Designing a minibinder against a Kp4 domain protein

The target is a killer toxin Kp4 domain-containing protein from Aspergillaceae, and the binder is a helical miniprotein of 86 residues. Nothing here was measured: all structures and effects on binding are a model's predictions.

Target sequence: MKSIAFLLLAVPLSLADNCRPNIQYCGYNLLKRGNYYAQINDALRDANQPTDETHVDQGLFWCTGGANGEITFISFCQSGCHDGGTGRSDWCN

Starting design: QRADQQLQRDIERFMQQQGRQMERDPGFAEQDFAEELRTFFAALAKFQKSRKGSKAARRALRREAQRTLQRLEAAIEQAVRERQQQ

Predicted complex (target, then binder):
């Protein structure tokens, strides 16, 4: 009952790579933020998607964050992927 | 193979619809439906990474991704309708 004051801030020991957790990113925005090319290609392959430049740039990805900046392919944006701006999710047009 | 392609088309349709809503109200889905989005994306990732699993396991993961997408779609559609009626 008296063990209340132990607030362990679990400082994330991960050096979260550039992407913000729980944000949707166009591939081209991930490439601006960091070294995501291999991760984007892996995510596209996992989803059985082409890995050409258009699918890399205009794909929409979900950032889970974590130590490695894990991303999941969501969708290819057939009409282009829109930059939602700093601190906000991108979206498909 | 066919069911996998249908899921991807459903996701593309949903994301286009979400794009239209986000254009009108940036951040709408991520603020009000963050947990639902996270739940759907986690289910989707599990399905995508299940390529080496049994057909039964893959089918179950695909159906879970579909179920979470459907719940997310319904919740967002209702909220959008309510905002447009104001």
């Amino acid at each position: 009952m008296k063990s209340i004051a132990f607030l362990l801030l679990a400082v994330p020991l991960s050096l979260a790579d550039n992407c913000r957790p729980n944000i949707q990113y166009c591939g081209y925005n991930l490439l601006k933020r960091g070294n995501y090319y291999a991760q984007i290609n892996d995510a596209l392959r996992d989803a059985n998607q082409p890995t050409d430049e258009t699918h890399v740039d205009q794909g929409l990805f979900w950032c889970t964050g974590g130590a490695n900046g894990e991303i999941t392919f969501i969708s290819f944006c057939q009409s282009g992927c829109h930059d939602g701006g700093t601190g906000r999710s991108d979206w498909c047009n | 193979q066919r069911a996998d392609q249908q899921l991807q088309r459903d996701i593309e349709r949903f994301m286009q619809q979400q794009g239209r809503q986000m254009e009108r109200d940036p951040g709408f889905a991520e603020q009000d439906f963050a947990e639902e989005l996270r739940t759907f994306f986690a289910a989707l990732a599990k399905f995508q990474k299940s390529r080496k699993g049994s057909k039964a396991a893959r089918r179950a993961l695909r159906r879970e991704a579909q179920r979470t997408l459907q719940r997310l779609e319904a919740a967002i559609e209702q909220a959008v309708r309510e905002r447009q009626q104001q």

The binder lays its first two helices against the target's strands and neighboring loops. From helix 1, Gln8 hydrogen-bonds to the backbone of target Ile74, Ile11 and Met15 rest against that same residue, and Glu12 bonds to target Gln78. Farther along, binder Met22 and Glu23 lie against target Trp91, and Glu30, in the following loop, bonds to target Ser89.

From helix 2, Phe41 covers target Trp62 and Ile74, Ala45 meets target Thr72, Gln48 bonds to the backbone of target Phe73, and Lys49 forms a salt bridge with target Asp46. Each step mutates the template, meaning the best binder so far.

Step 1. How does the variant with Q16R, E23R, F41M and A45V stack up against the template on binding?

Prediction: Far behind it. The model cannot place it reliably on the target. Helix 1 gains positive charges near target Trp91 and Asn93, while helix 2 loses the aromatic ring on target Trp62 and adds bulk beside target Thr72. No single mutation can be blamed.

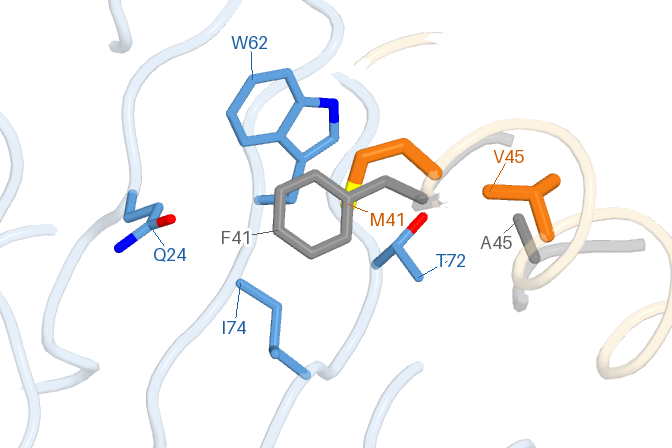
F41M and A45V overlaid on the template's pose near target Trp62, Thr72 and Ile74, with old side chains gray, new ones orange and target residues blue. The close-ups each come from a single predicted structure, whose polar contacts are dashed; the text counts only contacts that most of the models share.

Step 2. Is binding lower or higher after Q8N, I11L, E23V and L44F?

Prediction: Much lower. The binder shifts, and its positions 8 and 11 both let go of target Ile74. Binder Val23 lies against target Ser89 and Trp91, and Phe44 reaches target Thr72, but binder Met22 leaves the tryptophan. The new contacts apparently cannot make up for a loosened helix 1.

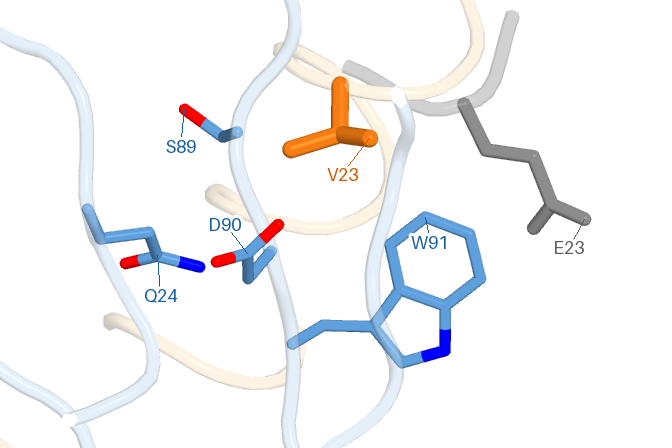
E23V near target Ser89 and Trp91, with the old binder overlaid on the new pose.

Step 3. Suppose E23T is present. Does the design become a poorer binder?

Prediction: No, about as good as before. Binder Glu23 leans on target Trp91, whereas the shorter threonine hydrogen-bonds to it. The even trade suggests that the negative charge is dispensable, and the template is unchanged.

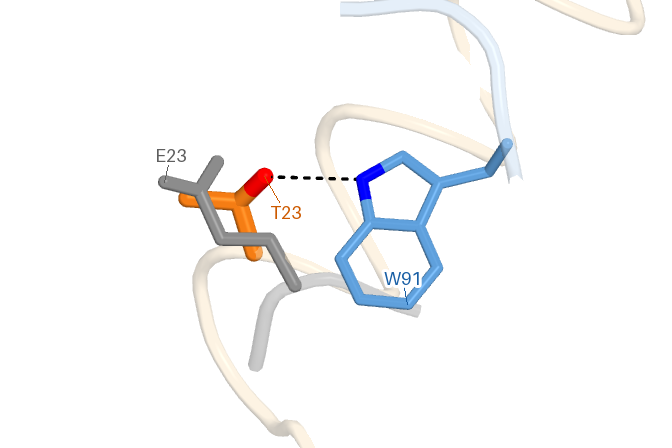
E23T beside target Trp91.

Step 4. Which word fits binding with E12D, E30M, L44F and A45L: stronger or weaker?

Prediction: Weaker, by a wide margin. Binder position 12 switches its hydrogen bond from target Gln78 to Ser75. The loop's Met30 lacks the carboxylate that bonds to target Ser89, a plausible cost. On helix 2, the larger Phe44 and Leu45 find no new partners. The mutations' separate effects are unresolved.

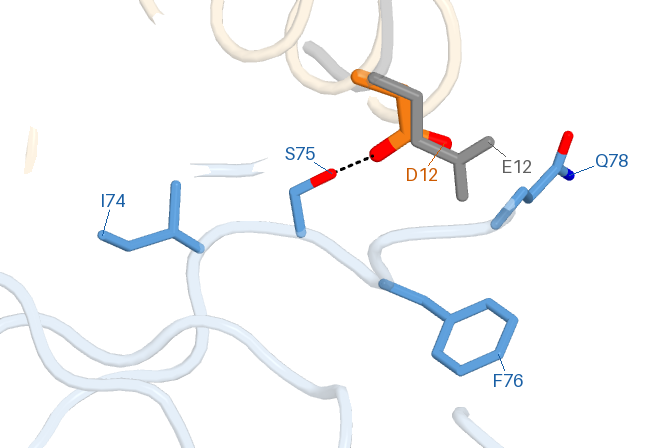
E12D near target Ser75, Phe76 and Gln78.

Step 5. Which better describes the Q48R variant: a stronger binder than the template, or a weaker one?

Prediction: Neither; it binds equivalently. At this helix 2 position, arginine preserves glutamine's hydrogen bond to the backbone of target Phe73, probably because both are long donors. Binder Lys49 moves its salt bridge from target Asp46 to Glu70. The template keeps Gln48.

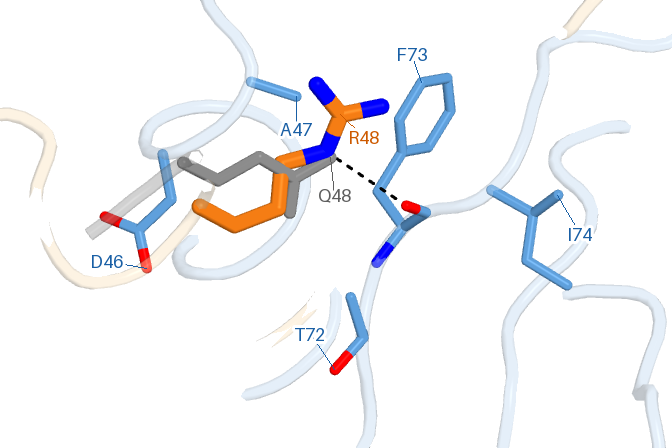
Q48R among target Asp46, Ala47, Thr72 and Phe73.

Step 6. How does the Q8R variant compare with the template on binding?

Prediction: Far behind it. The hydrogen bond from binder Gln8 to the backbone of target Ile74 disappears, the arginine only grazes target Gln49, and the binder moves. Arginine can also donate hydrogen bonds, so its length or charge seems a poor match for this spot.

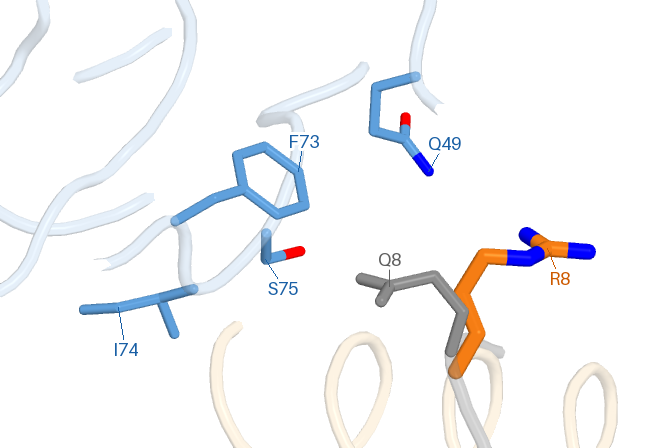
Q8R near target Gln49 and Ile74.

Step 7. Does G19D leave binding lower or higher?

Prediction: Much lower. Binder Gly19, in helix 1, lightly touches target Trp91 and Cys92, and with aspartate there no dependable complex emerges. Glycine probably lets the helix approach this target loop closely, leaving little room for a charged side chain that prefers to stay in water.

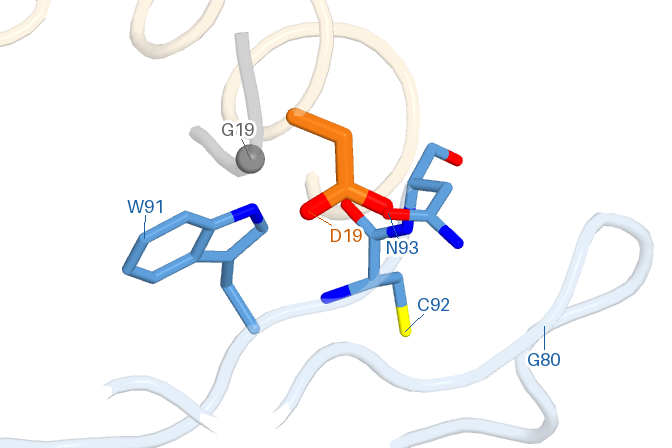
G19D overlaid on the template's pose near target Trp91, Cys92 and Asn93.

Step 8. Suppose P26E, E30A, R38L and R51K are present. Is the result a poorer binder?

Prediction: Yes, a far poorer one. Its placement is uncertain, so new contacts cannot be read. Alanine removes the binder side chain that bonds to target Ser89, and losing proline may loosen the same binder loop. The replaced arginines, near target Trp62 and Asp46, could also matter.

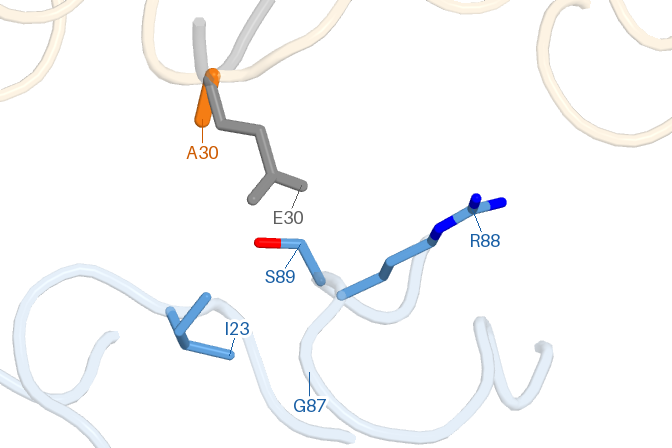
E30A overlaid on the template's pose near target Arg88 and Ser89.

Step 9. Is stronger or weaker the word for binding with Q8R, M15Q, P26L and L44M?

Prediction: Weaker, and greatly so. The model finds no convincing way to seat this binder. Q8R is damaging alone and may be explanation enough. M15Q also puts a polar amide where methionine covers target Ile74 and Ser75, while the other mutations alter marginal contacts.

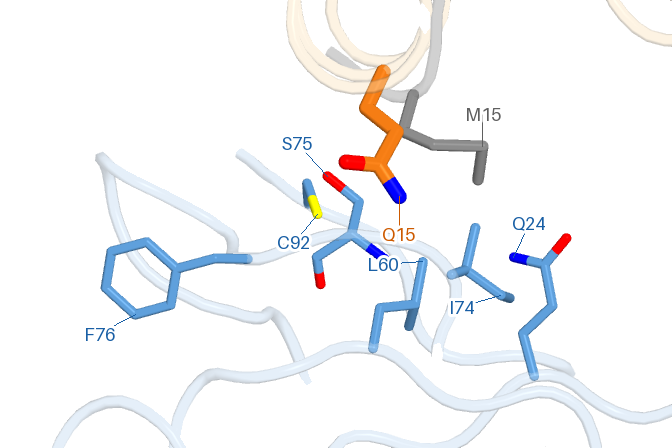
M15Q overlaid on the template's pose near target Leu60, Ile74 and Ser75.

Step 10. Do I11K, M22Y, E23L and E30D make a stronger binder than the template, or a weaker one?

Prediction: A much weaker one. In a shifted pose, binder Lys11 still touches target Ile74 and bonds to its backbone. However, binder Tyr22 leaves target Trp91, Leu23 moves to target Gln24, and the shorter Asp30 loses target Ser89. Disturbing the hold on this target loop may outweigh the added bond.

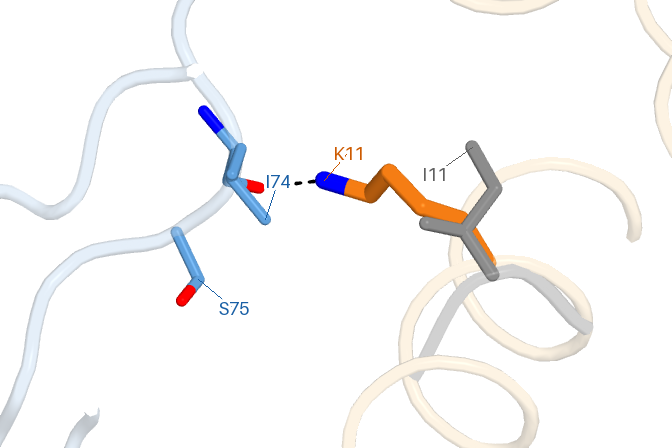
I11K near target Ile74 and Ser75, with the old binder overlaid on the new pose.

Step 11. How does the L37Y variant stack up against the template on binding?

Prediction: Ahead of it. Binder Leu37, in helix 2, has no lasting contact with the target, and tyrosine just brushes target Gln24. A longer ring with a hydroxyl tip could suit that polar neighbor, though so light a contact does not fully explain the gain. L37Y joins the template.

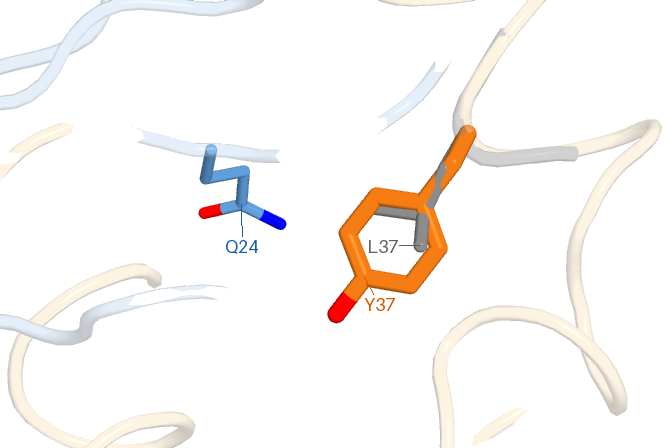
L37Y beside target Gln24.

Step 12. Is binding lower or higher after E12K, Q16R, M22F and F41L?

Prediction: Much lower. The binder repositions, its Lys12 and Arg16 bonding to the backbone of target Phe76 and Cys92, respectively. Meanwhile, binder Phe22 gives up target Trp91, and binder Gln8, Ile11 and Leu41 all lose target Ile74. The fresh bonds seem to come at the expense of more valuable contacts.

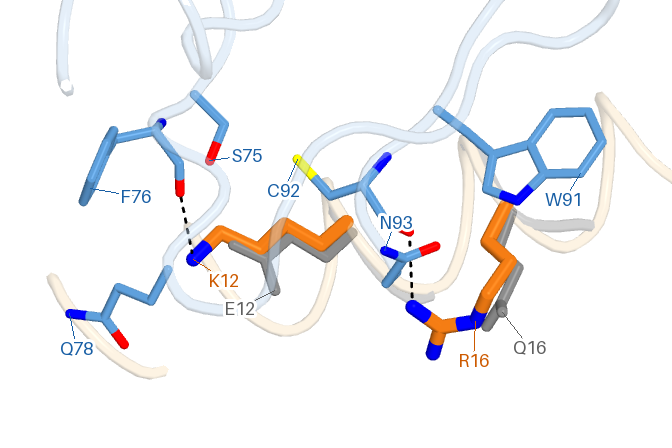
E12K and Q16R near target Phe76, Trp91 and Cys92, with the old binder overlaid on the new pose.

Step 13. With A29V present, does the design become a poorer binder?

Prediction: No, about as good as before. Ala29, in the binder's loop, makes no stable target contact, and valine only skims target Gln24. Binder Met22 also picks up target Ser89. Position 29 looks peripheral, and the template keeps alanine.

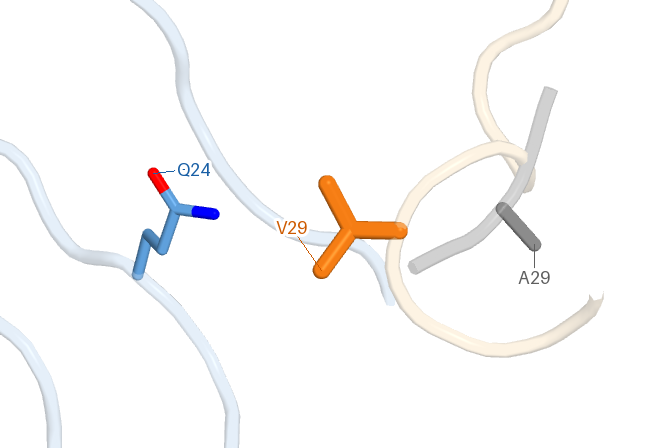
A29V beside target Gln24.

Step 14. Which word fits the F41I variant's binding: stronger or weaker?

Prediction: Neither; about equal. Isoleucine keeps helix 2 against target Trp62 and Ile74 while exchanging target Gln24 for Thr72, so this hydrophobic patch seems not to require a ring. Binder Gln8 switches its bond from target Ile74 to Gln49 without an overall penalty. The template is unchanged.

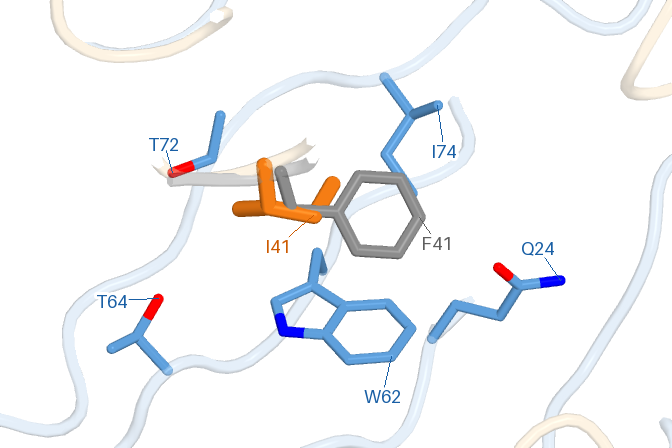
F41I among target Trp62, Thr72 and Ile74.

Step 15. Which describes the variant with E23N, E30R, F41R and A45V: a stronger binder than the template, or a weaker one?

Prediction: A far weaker one. Binder Asn23 bonds to target Trp91, Arg30 trades target Ser89 for Gln24, and Val45 stays on target Thr72. Binder Arg41 loses target Ile74, and the salt bridge to target Asp46 breaks. Bringing charge onto the hydrophobic patch is one likely cost among several.

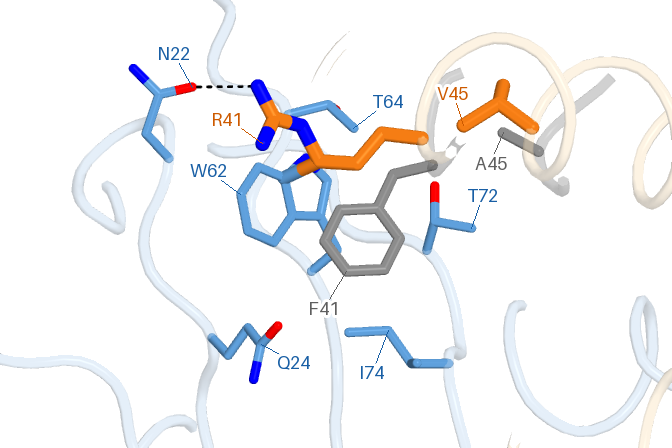
F41R and A45V near target Trp62, Thr72 and Ile74.

Step 16. How does the variant with E12D, F41I, G53K and I76L compare with the template on binding?

Prediction: Ahead of it. Binder Asp12 bonds to target Ser75 in place of Gln78, and Ile41 holds target Trp62 and Ile74. Binder positions 53, in a loop, and 76, in helix 3, stay clear of the target. Elsewhere, binder Met15 reaches target Leu60, Gln18 bonds to target Gln24, and Met22 gains a backbone hydrogen bond with target Arg88.

Smaller side chains may let the helices settle closer, but F41I alone is neutral and no mutation can take sole credit. All four enter the template.

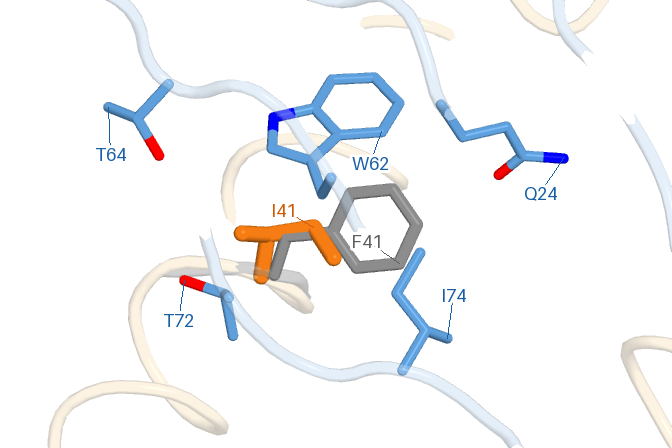
F41I near target Gln24, Trp62 and Ile74.

Step 17. Do Q1N, Q8W, P26Y and E30Y leave binding lower or higher?

Prediction: Much lower. No trustworthy arrangement emerges. Binder position 1 is off the interface, but bulky rings replace Gln8, Pro26 and Glu30, which in the template hydrogen-bond with target Ile74, Arg88 and Ser89, respectively, the proline through its backbone. Crowding and lost bonds are both plausible causes.

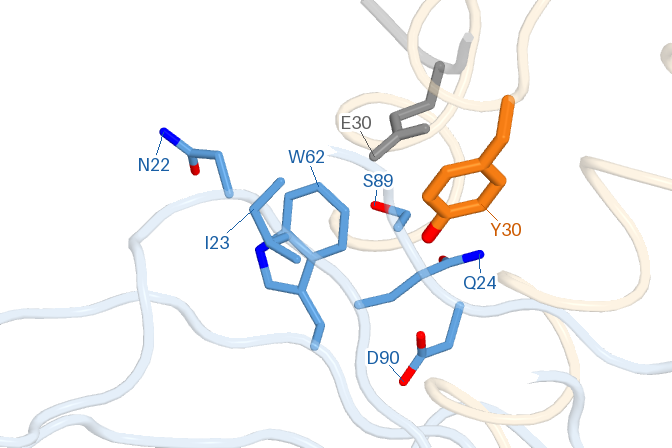
E30Y overlaid on the template's pose near target Gln24, Trp62 and Ser89.

Step 18. Suppose D12N is present. Does the design bind more poorly?

Prediction: No, about as well as before. Asparagine matches aspartate's reach from helix 1 and keeps the hydrogen bond to target Ser75, suggesting that this contact needs no charge. The template retains Asp12.

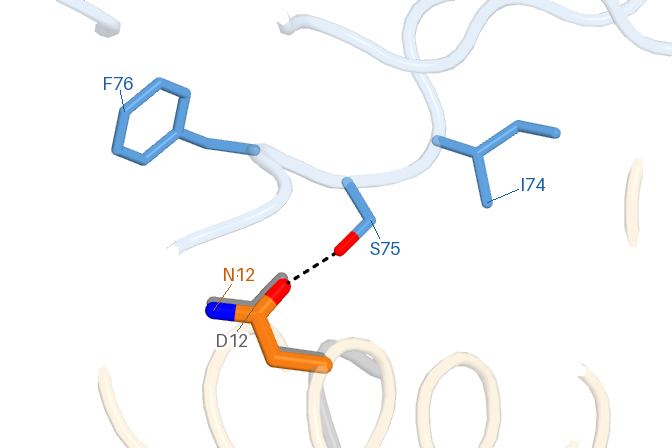
D12N beside target Ile74, Ser75 and Phe76.

Step 19. Which word suits the A45Y variant's binding: stronger or weaker?

Prediction: Neither; about equal. Binder Ala45 only grazes target Thr72, whereas tyrosine rests on it and bonds to target Glu70. There is evidently room for a ring on this part of helix 2, but the added contacts bring no clear benefit, and alanine stays.

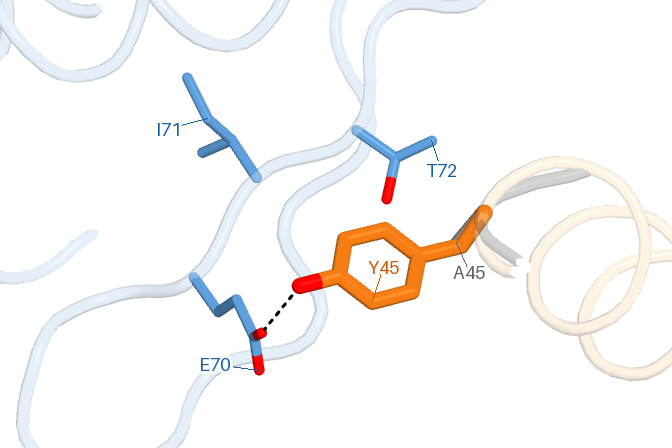
A45Y near target Glu70 and Thr72.

The best design overall comes from step 16 and carries E12D, L37Y, F41I, G53K and I76L. It is predicted to bind better than the start, with a confidently modelled interface.

Final design: QRADQQLQRDIDRFMQQQGRQMERDPGFAEQDFAEEYRTFIAALAKFQKSRKKSKAARRALRREAQRTLQRLEAALEQAVRERQQQ

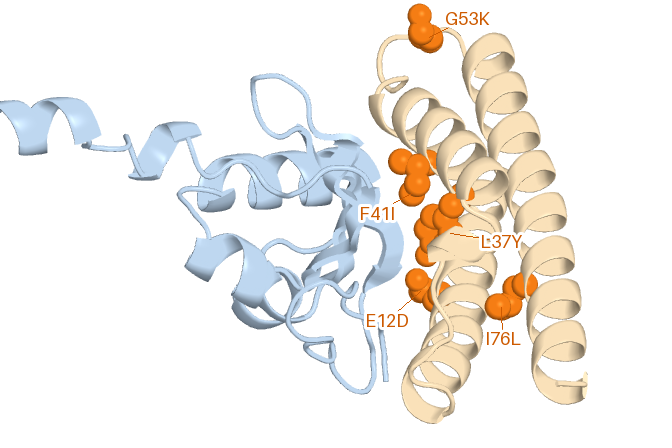
The final complex, with the target pale blue, the binder pale orange and side chains that differ from the start as orange spheres.

The predictions favor hydrophobic cover for target Leu60, Trp62 and Ile74, supplied by binder Ile11, Met15 and isoleucine or phenylalanine at 41. They also favor binder Tyr37, which in the final complex lies against target Trp62 and bonds to target Gln24.

Around that patch, they favor polar side chains of suitable reach: glutamine at binder position 8 and glutamine or arginine at 48 for the target's strand backbone, and aspartate or asparagine at 12 for target Ser75. Binder Lys49 pairs with target Asp46. Against the target loop bearing Ser89 and Trp91, the favored binder keeps Gly19, Met22 and Glu30, although the last two are never mutated alone. Binder positions 23, 29 and 45 allow some variation.

The clearest things to avoid are arginine at binder position 8 and aspartate at 19. The predictions also disfavor combinations that pull helix 1 off target Ile74 or give up the bond to target Ser89, even when they add contacts elsewhere.